# Substitutions in a minibinder against HypA

The target was the hydrogenase maturation factor HypA from the Terrabacteria group.

Target sequence: MHELSIMSHLLDMVEEEAARVHATRVVGINLTVGDRTHMVEDSLLFCFELLAADTVAQGAQLHITRTATQFHCDRDGDYTPAGDDFRCPACQELGALTERGNELLVQSIEVET

Starting minibinder sequence: RRRTIPINRSIYEAAAAGLSPEARRRRPRRYRQGKARLFEILKALLRGLSDEEIRRLVDIIFEIMLPDQ

Computed backbone of the complex, before any changes:
Amino acid sequence: MHELSIMSHLLDMVEEEAARVHATRVVGINLTVGDRTHMVEDSLLFCFELLAADTVAQGAQLHITRTATQFHCDRDGDYTPAGDDFRCPACQELGALTERGNELLVQSIEVET
Amino acid sequence: RRRTIPINRSIYEAAAAGLSPEARRRRPRRYRQGKARLFEILKALLRGLSDEEIRRLVDIIFEIMLPDQ
Repeated sequence: MHELSIMSHLLDMVEEEAARVHATRVVGINLTVGDRTHMVEDSLLFCFELLAADTVAQGAQLHITRTATQFHCDRDGDYTPAGDDFRCPACQELGALTERGNELLVQSIEVET
Repeated sequence: RRRTIPINRSIYEAAAAGLSPEARRRRPRRYRQGKARLFEILKALLRGLSDEEIRRLVDIIFEIMLPDQ
């Protein structure tokens, strides 16, 4: 899914919530983006600026928190791969890819009412 | 008065659920406004193209990148 499509869905969610609470303006949006999504932060910001124009969210600051890709070792627990080495650092066996780092989550919005 | 409103919702799940009736009504206007803004940006950057050529480029960019396509 491309950054423009992501921002379009984000704006659906944000406008819906702003309307529900009768906000006059959305000033901030807190978004969590996992590294597995391969989303480029500057592209997300550009697409947001295009689509947010003349909406309650125009000019809102987009705060992005990144999460790392994680593997799970049955013996040693969760780990983050070092560079190109995907093996568990403790036992050197290849772990299983988890869902961590695949997040695309709207945490919250900051509004004026 | 500023307030923080928690949402804690996945964009993947929102996309999979499809468009709500309200989102379906907002989408055409949102895209029209986004295209107009992209048109002005490209017009400033691509001075050798006509307005019609720039409009076609904007439409192509949105067609490639929209959820419906």

All structures and outcomes came from a model's prediction and assessment of the interface, not from measurement.

## Trial 1: R to P at position 47

Changing R to P at position 47 left the ranking about level with the starting design. Neither residue made steady contact with the target from this binder loop, which probably explains the tolerance. The starting design remained the baseline.

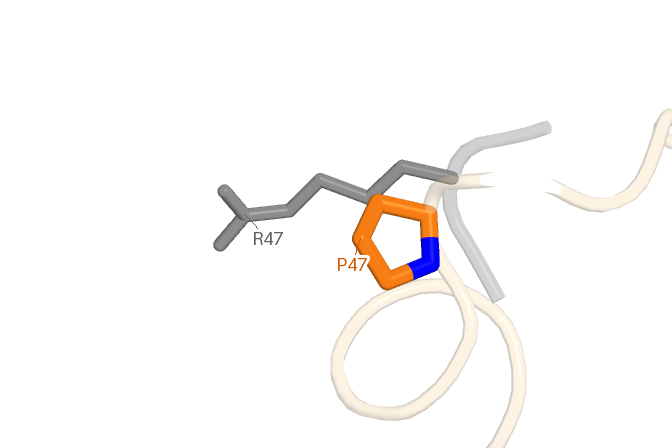
R to P at position 47, with the old side chain gray and the new one orange; target residues, blue when shown, are too distant to appear. Only one of the repeated predictions is pictured each time, with dashes for its possible hydrogen bonds; the text counts only contacts that most of the models share.

## Trial 2: R to Q at position 9

With R to Q at position 9, predicted binding was essentially unchanged, and the baseline stood. In the binder's second strand, R9 had formed a salt bridge with target E16. Glutamine lost it but still lay against target M13 and kept the backbone hydrogen bond to target V106. Binder I11 also reached that methionine. The charge pair appeared dispensable.

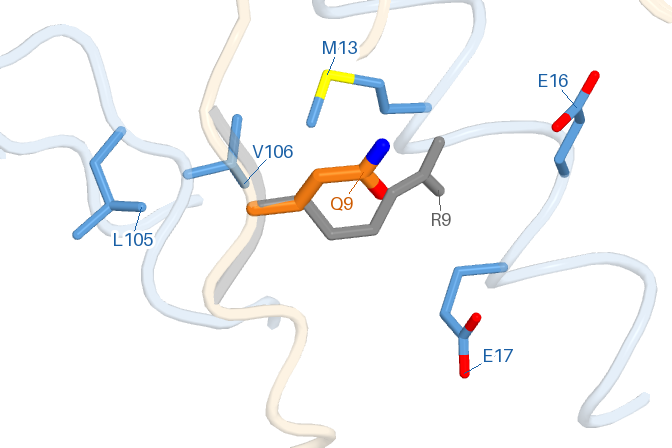
R to Q at position 9, beside target M13, E16 and V106.

## Trial 3: R to W at position 9

The substitution of R to W at position 9 ranked alongside the baseline and was not kept. Tryptophan reproduced the glutamine pattern, losing the bridge to target E16 while retaining target M13 and V106. Strands pair through their backbones, which may be why such different side chains fitted.

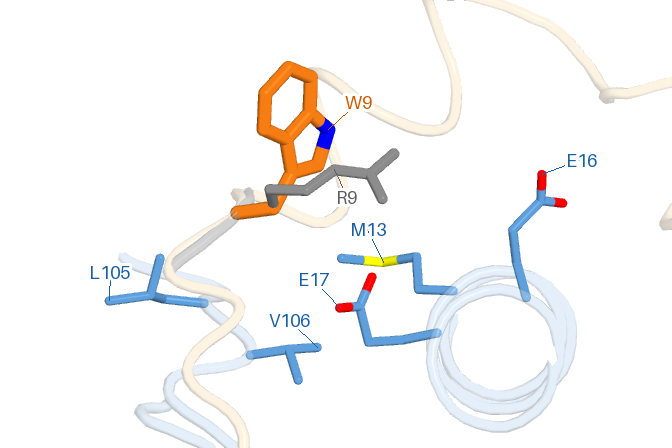
R to W at position 9, with target M13, E16 and V106.

## Trial 4: Y to T at position 31

The design with Y to T at position 31 ranked higher and became the baseline. From the binder's second helix, Y31 had hydrogen-bonded to target S8 and rested against target S8 and L51. Threonine had no lasting contact, but binder Y12 now met target M1, and binder R30 met target T55. Removing the bulky ring may have let other residues settle more favorably.

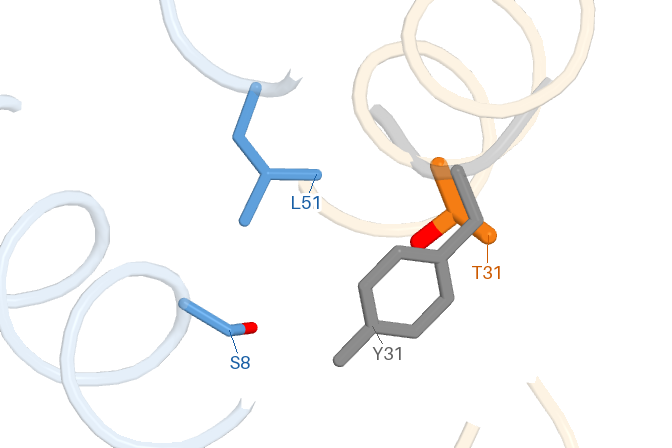
Y to T at position 31, near target S8 and L51.

## Trial 5: R to Y at position 26

Predicted binding became much weaker with R to Y at position 26, so the substitution was dropped. R26, in the binder's second helix, had lain against target E15, whereas tyrosine found no steady partner. Binder R30 lost its hydrogen bonds to target S8, and binder Y12 left target M1, although binder R9 regained its bridge to target E16. A flexible, positive side chain probably suited the acidic surface better than a neutral ring.

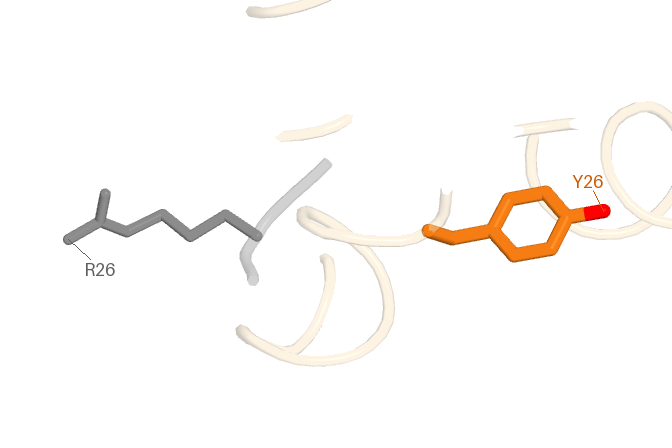
R to Y at position 26, with the old binder laid onto the new pose and no target residue close enough to draw.

## Trial 6: N to Y at position 8

Changing N to Y at position 8 ranked far lower and was not carried forward. This binder strand residue kept its backbone hydrogen bonds to target V106 and Q107, and added packing against the latter. Despite other gains, binder R27 lost its salt bridge to target D12, and binder R30 its hydrogen bonds to target S8. Accommodating the ring may have disturbed the binder's second helix.

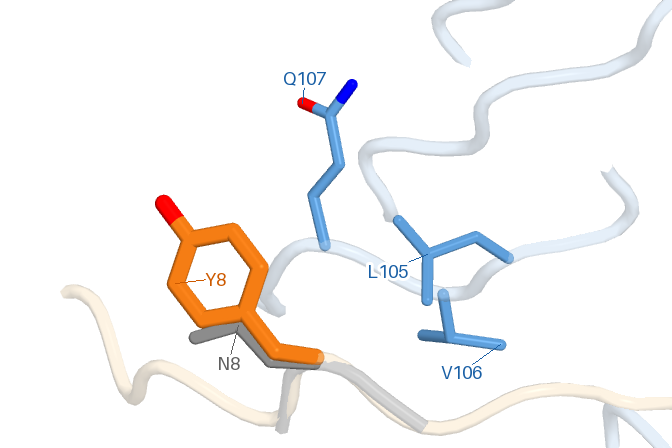
N to Y at position 8, alongside target L105, V106 and Q107.

## Trial 7: R to V at position 27

The variant with R to V at position 27 was predicted to bind much more weakly and was set aside. Binder R27 had formed a salt bridge from the second helix to target D12, while the short, uncharged valine only grazed target S8. Among other changes, binder R26 left target E15 and binder R30 lost its bond to the target S8 backbone. The arginine seemed to help hold its neighbors in place.

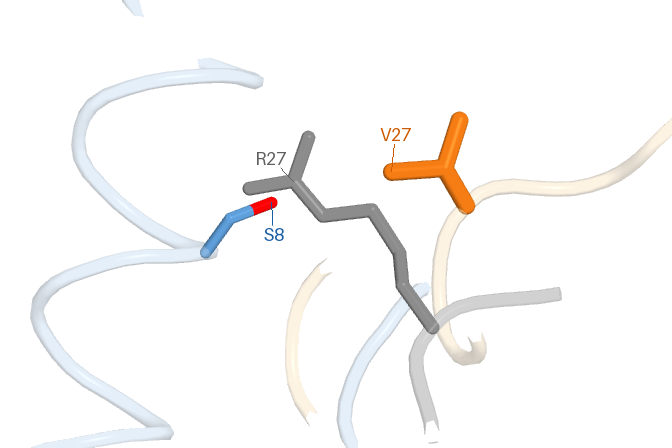
R to V at position 27 near target S8, with the old binder superimposed on the new pose.

## Trial 8: Q to F at position 33

Substituting Q to F at position 33 made little difference to the ranking, and the baseline stayed. Both side chains leaned from the second helix onto target D54. Binder R29 gained a salt bridge to that aspartate and binder R27 a hydrogen bond to target S8, without evident benefit.

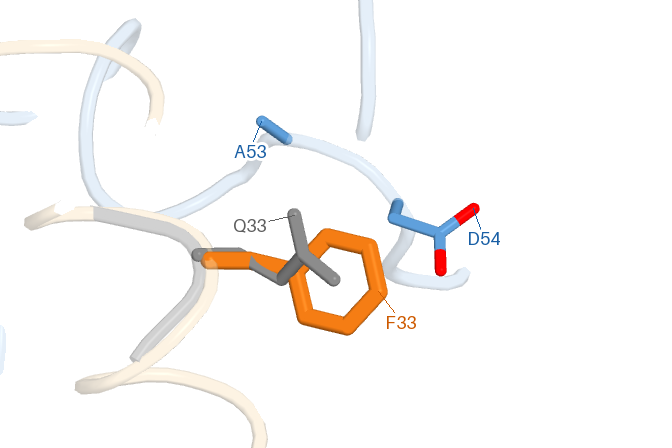
Q to F at position 33, beside target A53 and D54.

## Trial 9: R to H at position 9

Predicted binding held steady with R to H at position 9, which was not adopted. In this baseline, binder R9 touched target M13 and paired through its backbone with target V106, with no salt bridge. Histidine did the same, again suggesting that this position did not need a positive charge.

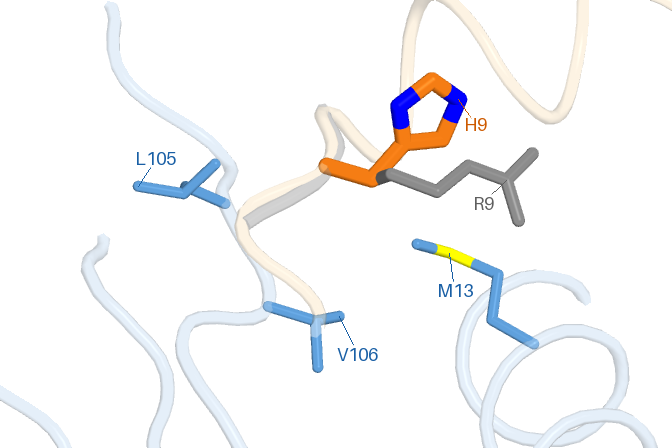
R to H at position 9, with target M13, L105 and V106.

## Trial 10: I to F at position 41

The design with I to F at position 41 ranked about the same, so isoleucine stayed. Either hydrophobic residue, projecting from the binder's second helix, sat against target F46. An aromatic partner for that ring offered no apparent advantage, even with added contacts such as binder R37 against target A53.

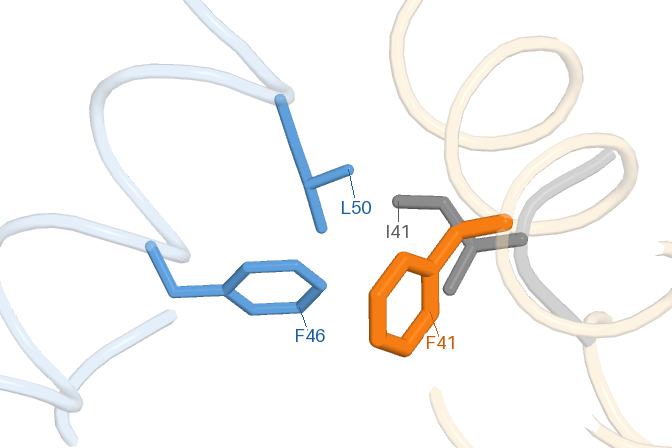
I to F at position 41, near target F46 and L50.

## Trial 11: R to I at position 3

No appreciable change in rank followed R to I at position 3, and the baseline was retained. The backbone hydrogen bond from the binder's first strand to target V111 persisted, and isoleucine added packing against target V111 and T113. Branched side chains generally suit strands, but here the backbone pairing may have been sufficient.

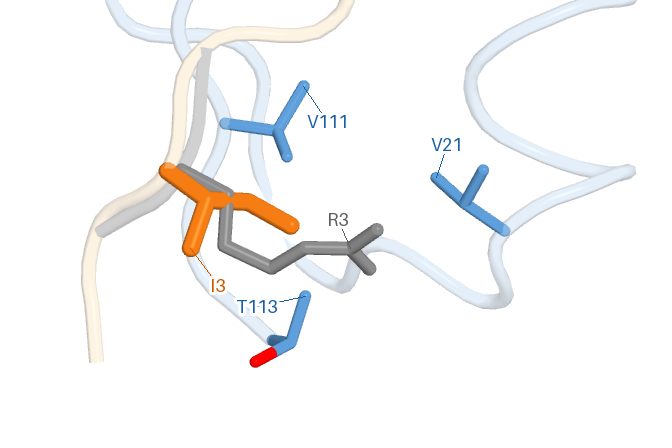
R to I at position 3, with target V21, V111 and T113.

## Trial 12: T to D at position 4

With T to D at position 4, the binder was predicted to bind about as tightly as before, and the substitution was not kept. Threonine in the first strand had only brushed target S108, I109 and E110. Aspartate put a negative charge near that glutamate, but any repulsion seemed small, perhaps because water screened it.

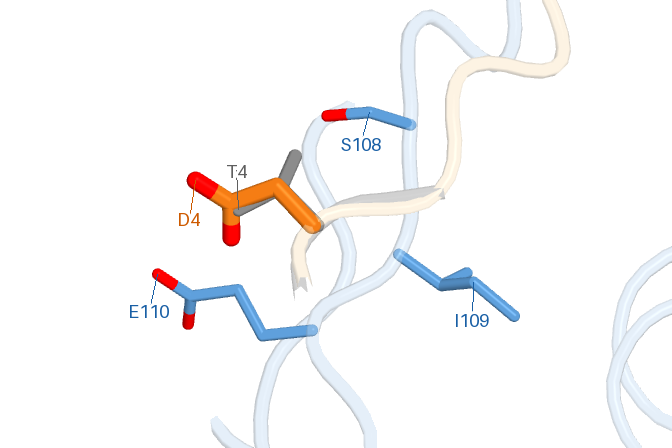
T to D at position 4, alongside target S108, I109 and E110.

## Trial 13: I to R at position 60

Changing I to R at position 60 ranked higher, and R60 joined T31 in the baseline. Neither residue made steady contact with the target from the binder's third helix, so the contacts did not explain the gain. An effect on the binder's own fold was one possibility.

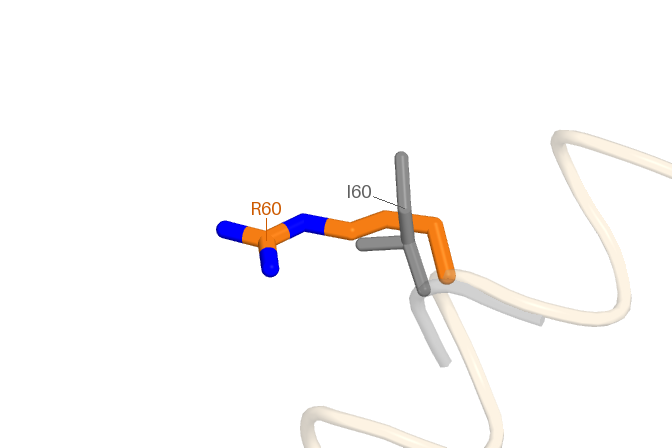
I to R at position 60, with no target residue near enough to show.

## Trial 14: S to P at position 10

The substitution of S to P at position 10 gave weaker predicted binding and was discarded. Both residues, in the binder's second strand, only skimmed target M13, L104 and L105. Binder I11 gained contact with target L105, but binder Y12, A14 and A23 lost their packing against target L104, M13 and D12, respectively. Proline's restricted backbone may have misaligned the helix that followed.

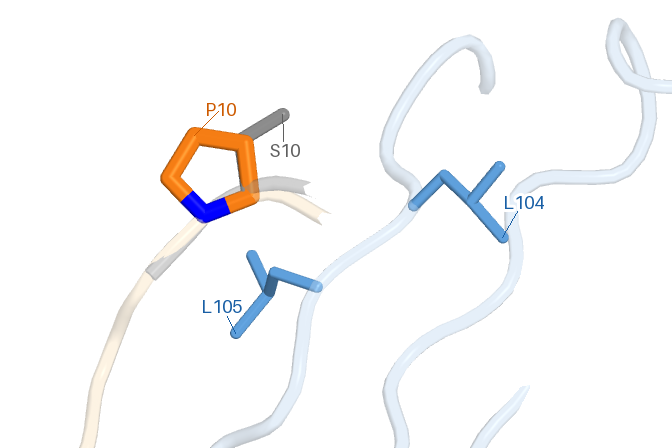
S to P at position 10, beside target L104 and L105.

## Trial 15: Y to M at position 12

The ranking barely moved with Y to M at position 12, and tyrosine was retained. In the binder's first helix, methionine preserved the packing against target M1 and L104 but lost the hydrogen bond to the target N102 backbone. Binder I11 gained contact with target M13. Hydrophobic bulk appeared to be enough at this position.

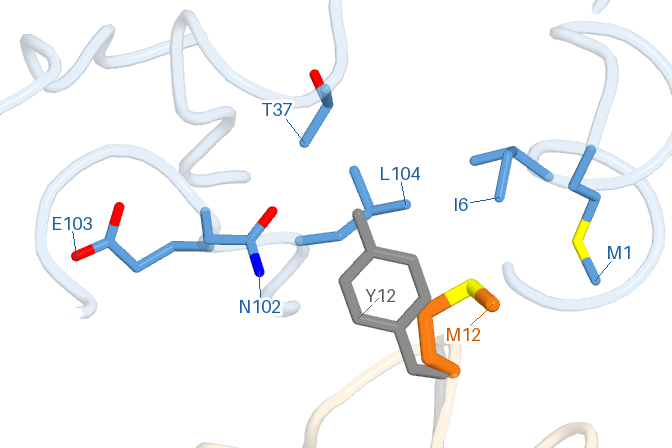
Y to M at position 12, with target M1, N102 and L104.

## Trial 16: R to P at position 47

On the updated baseline, R to P at position 47 again ranked about the same and was not adopted. The loop residue still had no steady target partner, and a new contact between binder A15 and target M1 brought no clear benefit.

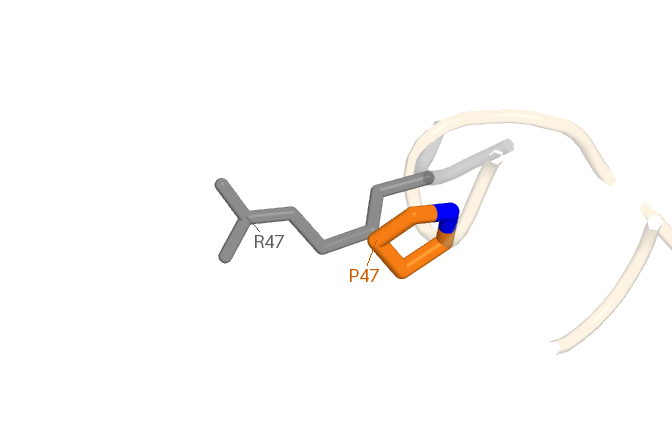
R to P at position 47, too far from the target for any of its residues to appear.

## Trial 17: R to Y at position 26

Repeated on the current baseline, R to Y at position 26 ranked far lower and was dropped. The contact with target E15 disappeared and the pose shifted. Binder A23 left target D12, binder R27 lost a hydrogen bond to target H9, and binder R30 lost its bond to the target S8 backbone. The return of the bridge from binder R9 to target E16 again failed to compensate.

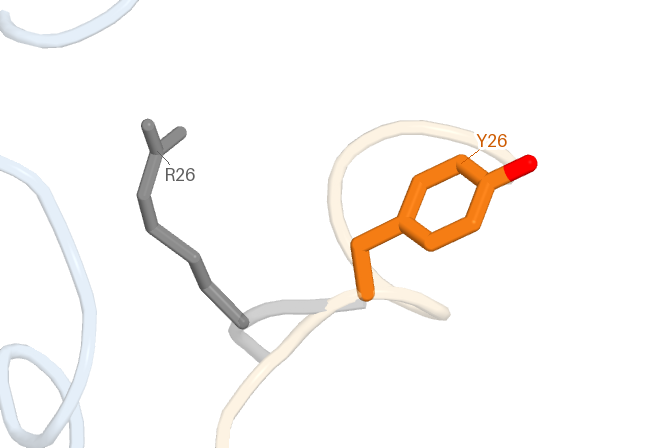
R to Y at position 26, with the old binder overlaid on the new pose and no target residue within drawing range.

## Trial 18: P to A at position 28

The design with P to A at position 28 was predicted to bind more tightly and became the baseline. Neither residue held a target contact. Binder L19 replaced binder A23 against target D12, while binder R30 lost target L51 and the target S8 side chain but kept its bond to that serine's backbone. Alanine favors helices and may have regularized the binder's second helix.

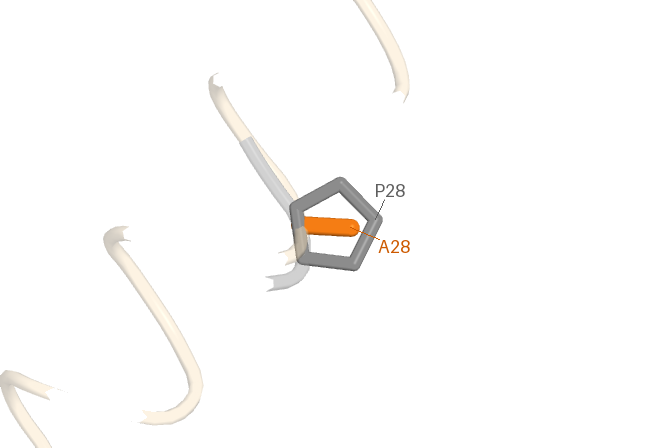
P to A at position 28, with no target residue close enough to include.

## The resulting design

The best design combined Y to T at position 31, I to R at position 60 and P to A at position 28. It ranked far higher than the start, although none of the new residues steadily touched the target.

Final sequence: RRRTIPINRSIYEAAAAGLSPEARRRRARRTRQGKARLFEILKALLRGLSDEEIRRLVDRIFEIMLPDQ

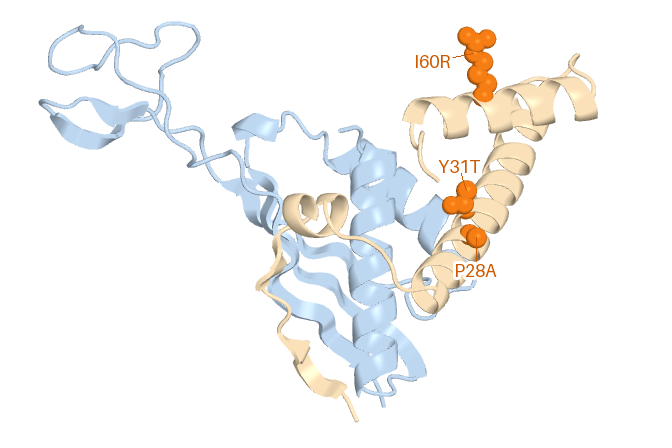
The final complex, with the target pale blue, the binder pale orange and side chains that differ from the start as orange spheres.

## What the predictions favored

The predictions favored binder strands paired with the target backbone between L104 and T113. Hydrophobic binder I5, I7 and I11 covered that region, while binder L38, I41, F62, M65 and L66 covered target L4, F46 and L50. Of these, only position 41 was varied, and it accepted phenylalanine. Binder positions 3 and 9 did not need arginine, and position 12 accepted methionine.

Near target D12 and E15, arginines were favored at binder positions 26 and 27. Binder R30, never itself substituted, bridged both acids, and every large fall in rank coincided with the loss of its bond to the target S8 backbone. Away from direct contact, the predictions preferred binder A28, T31 and R60. The binder substitutions to avoid were tyrosine at position 8 or 26, valine at 27 and proline at 10.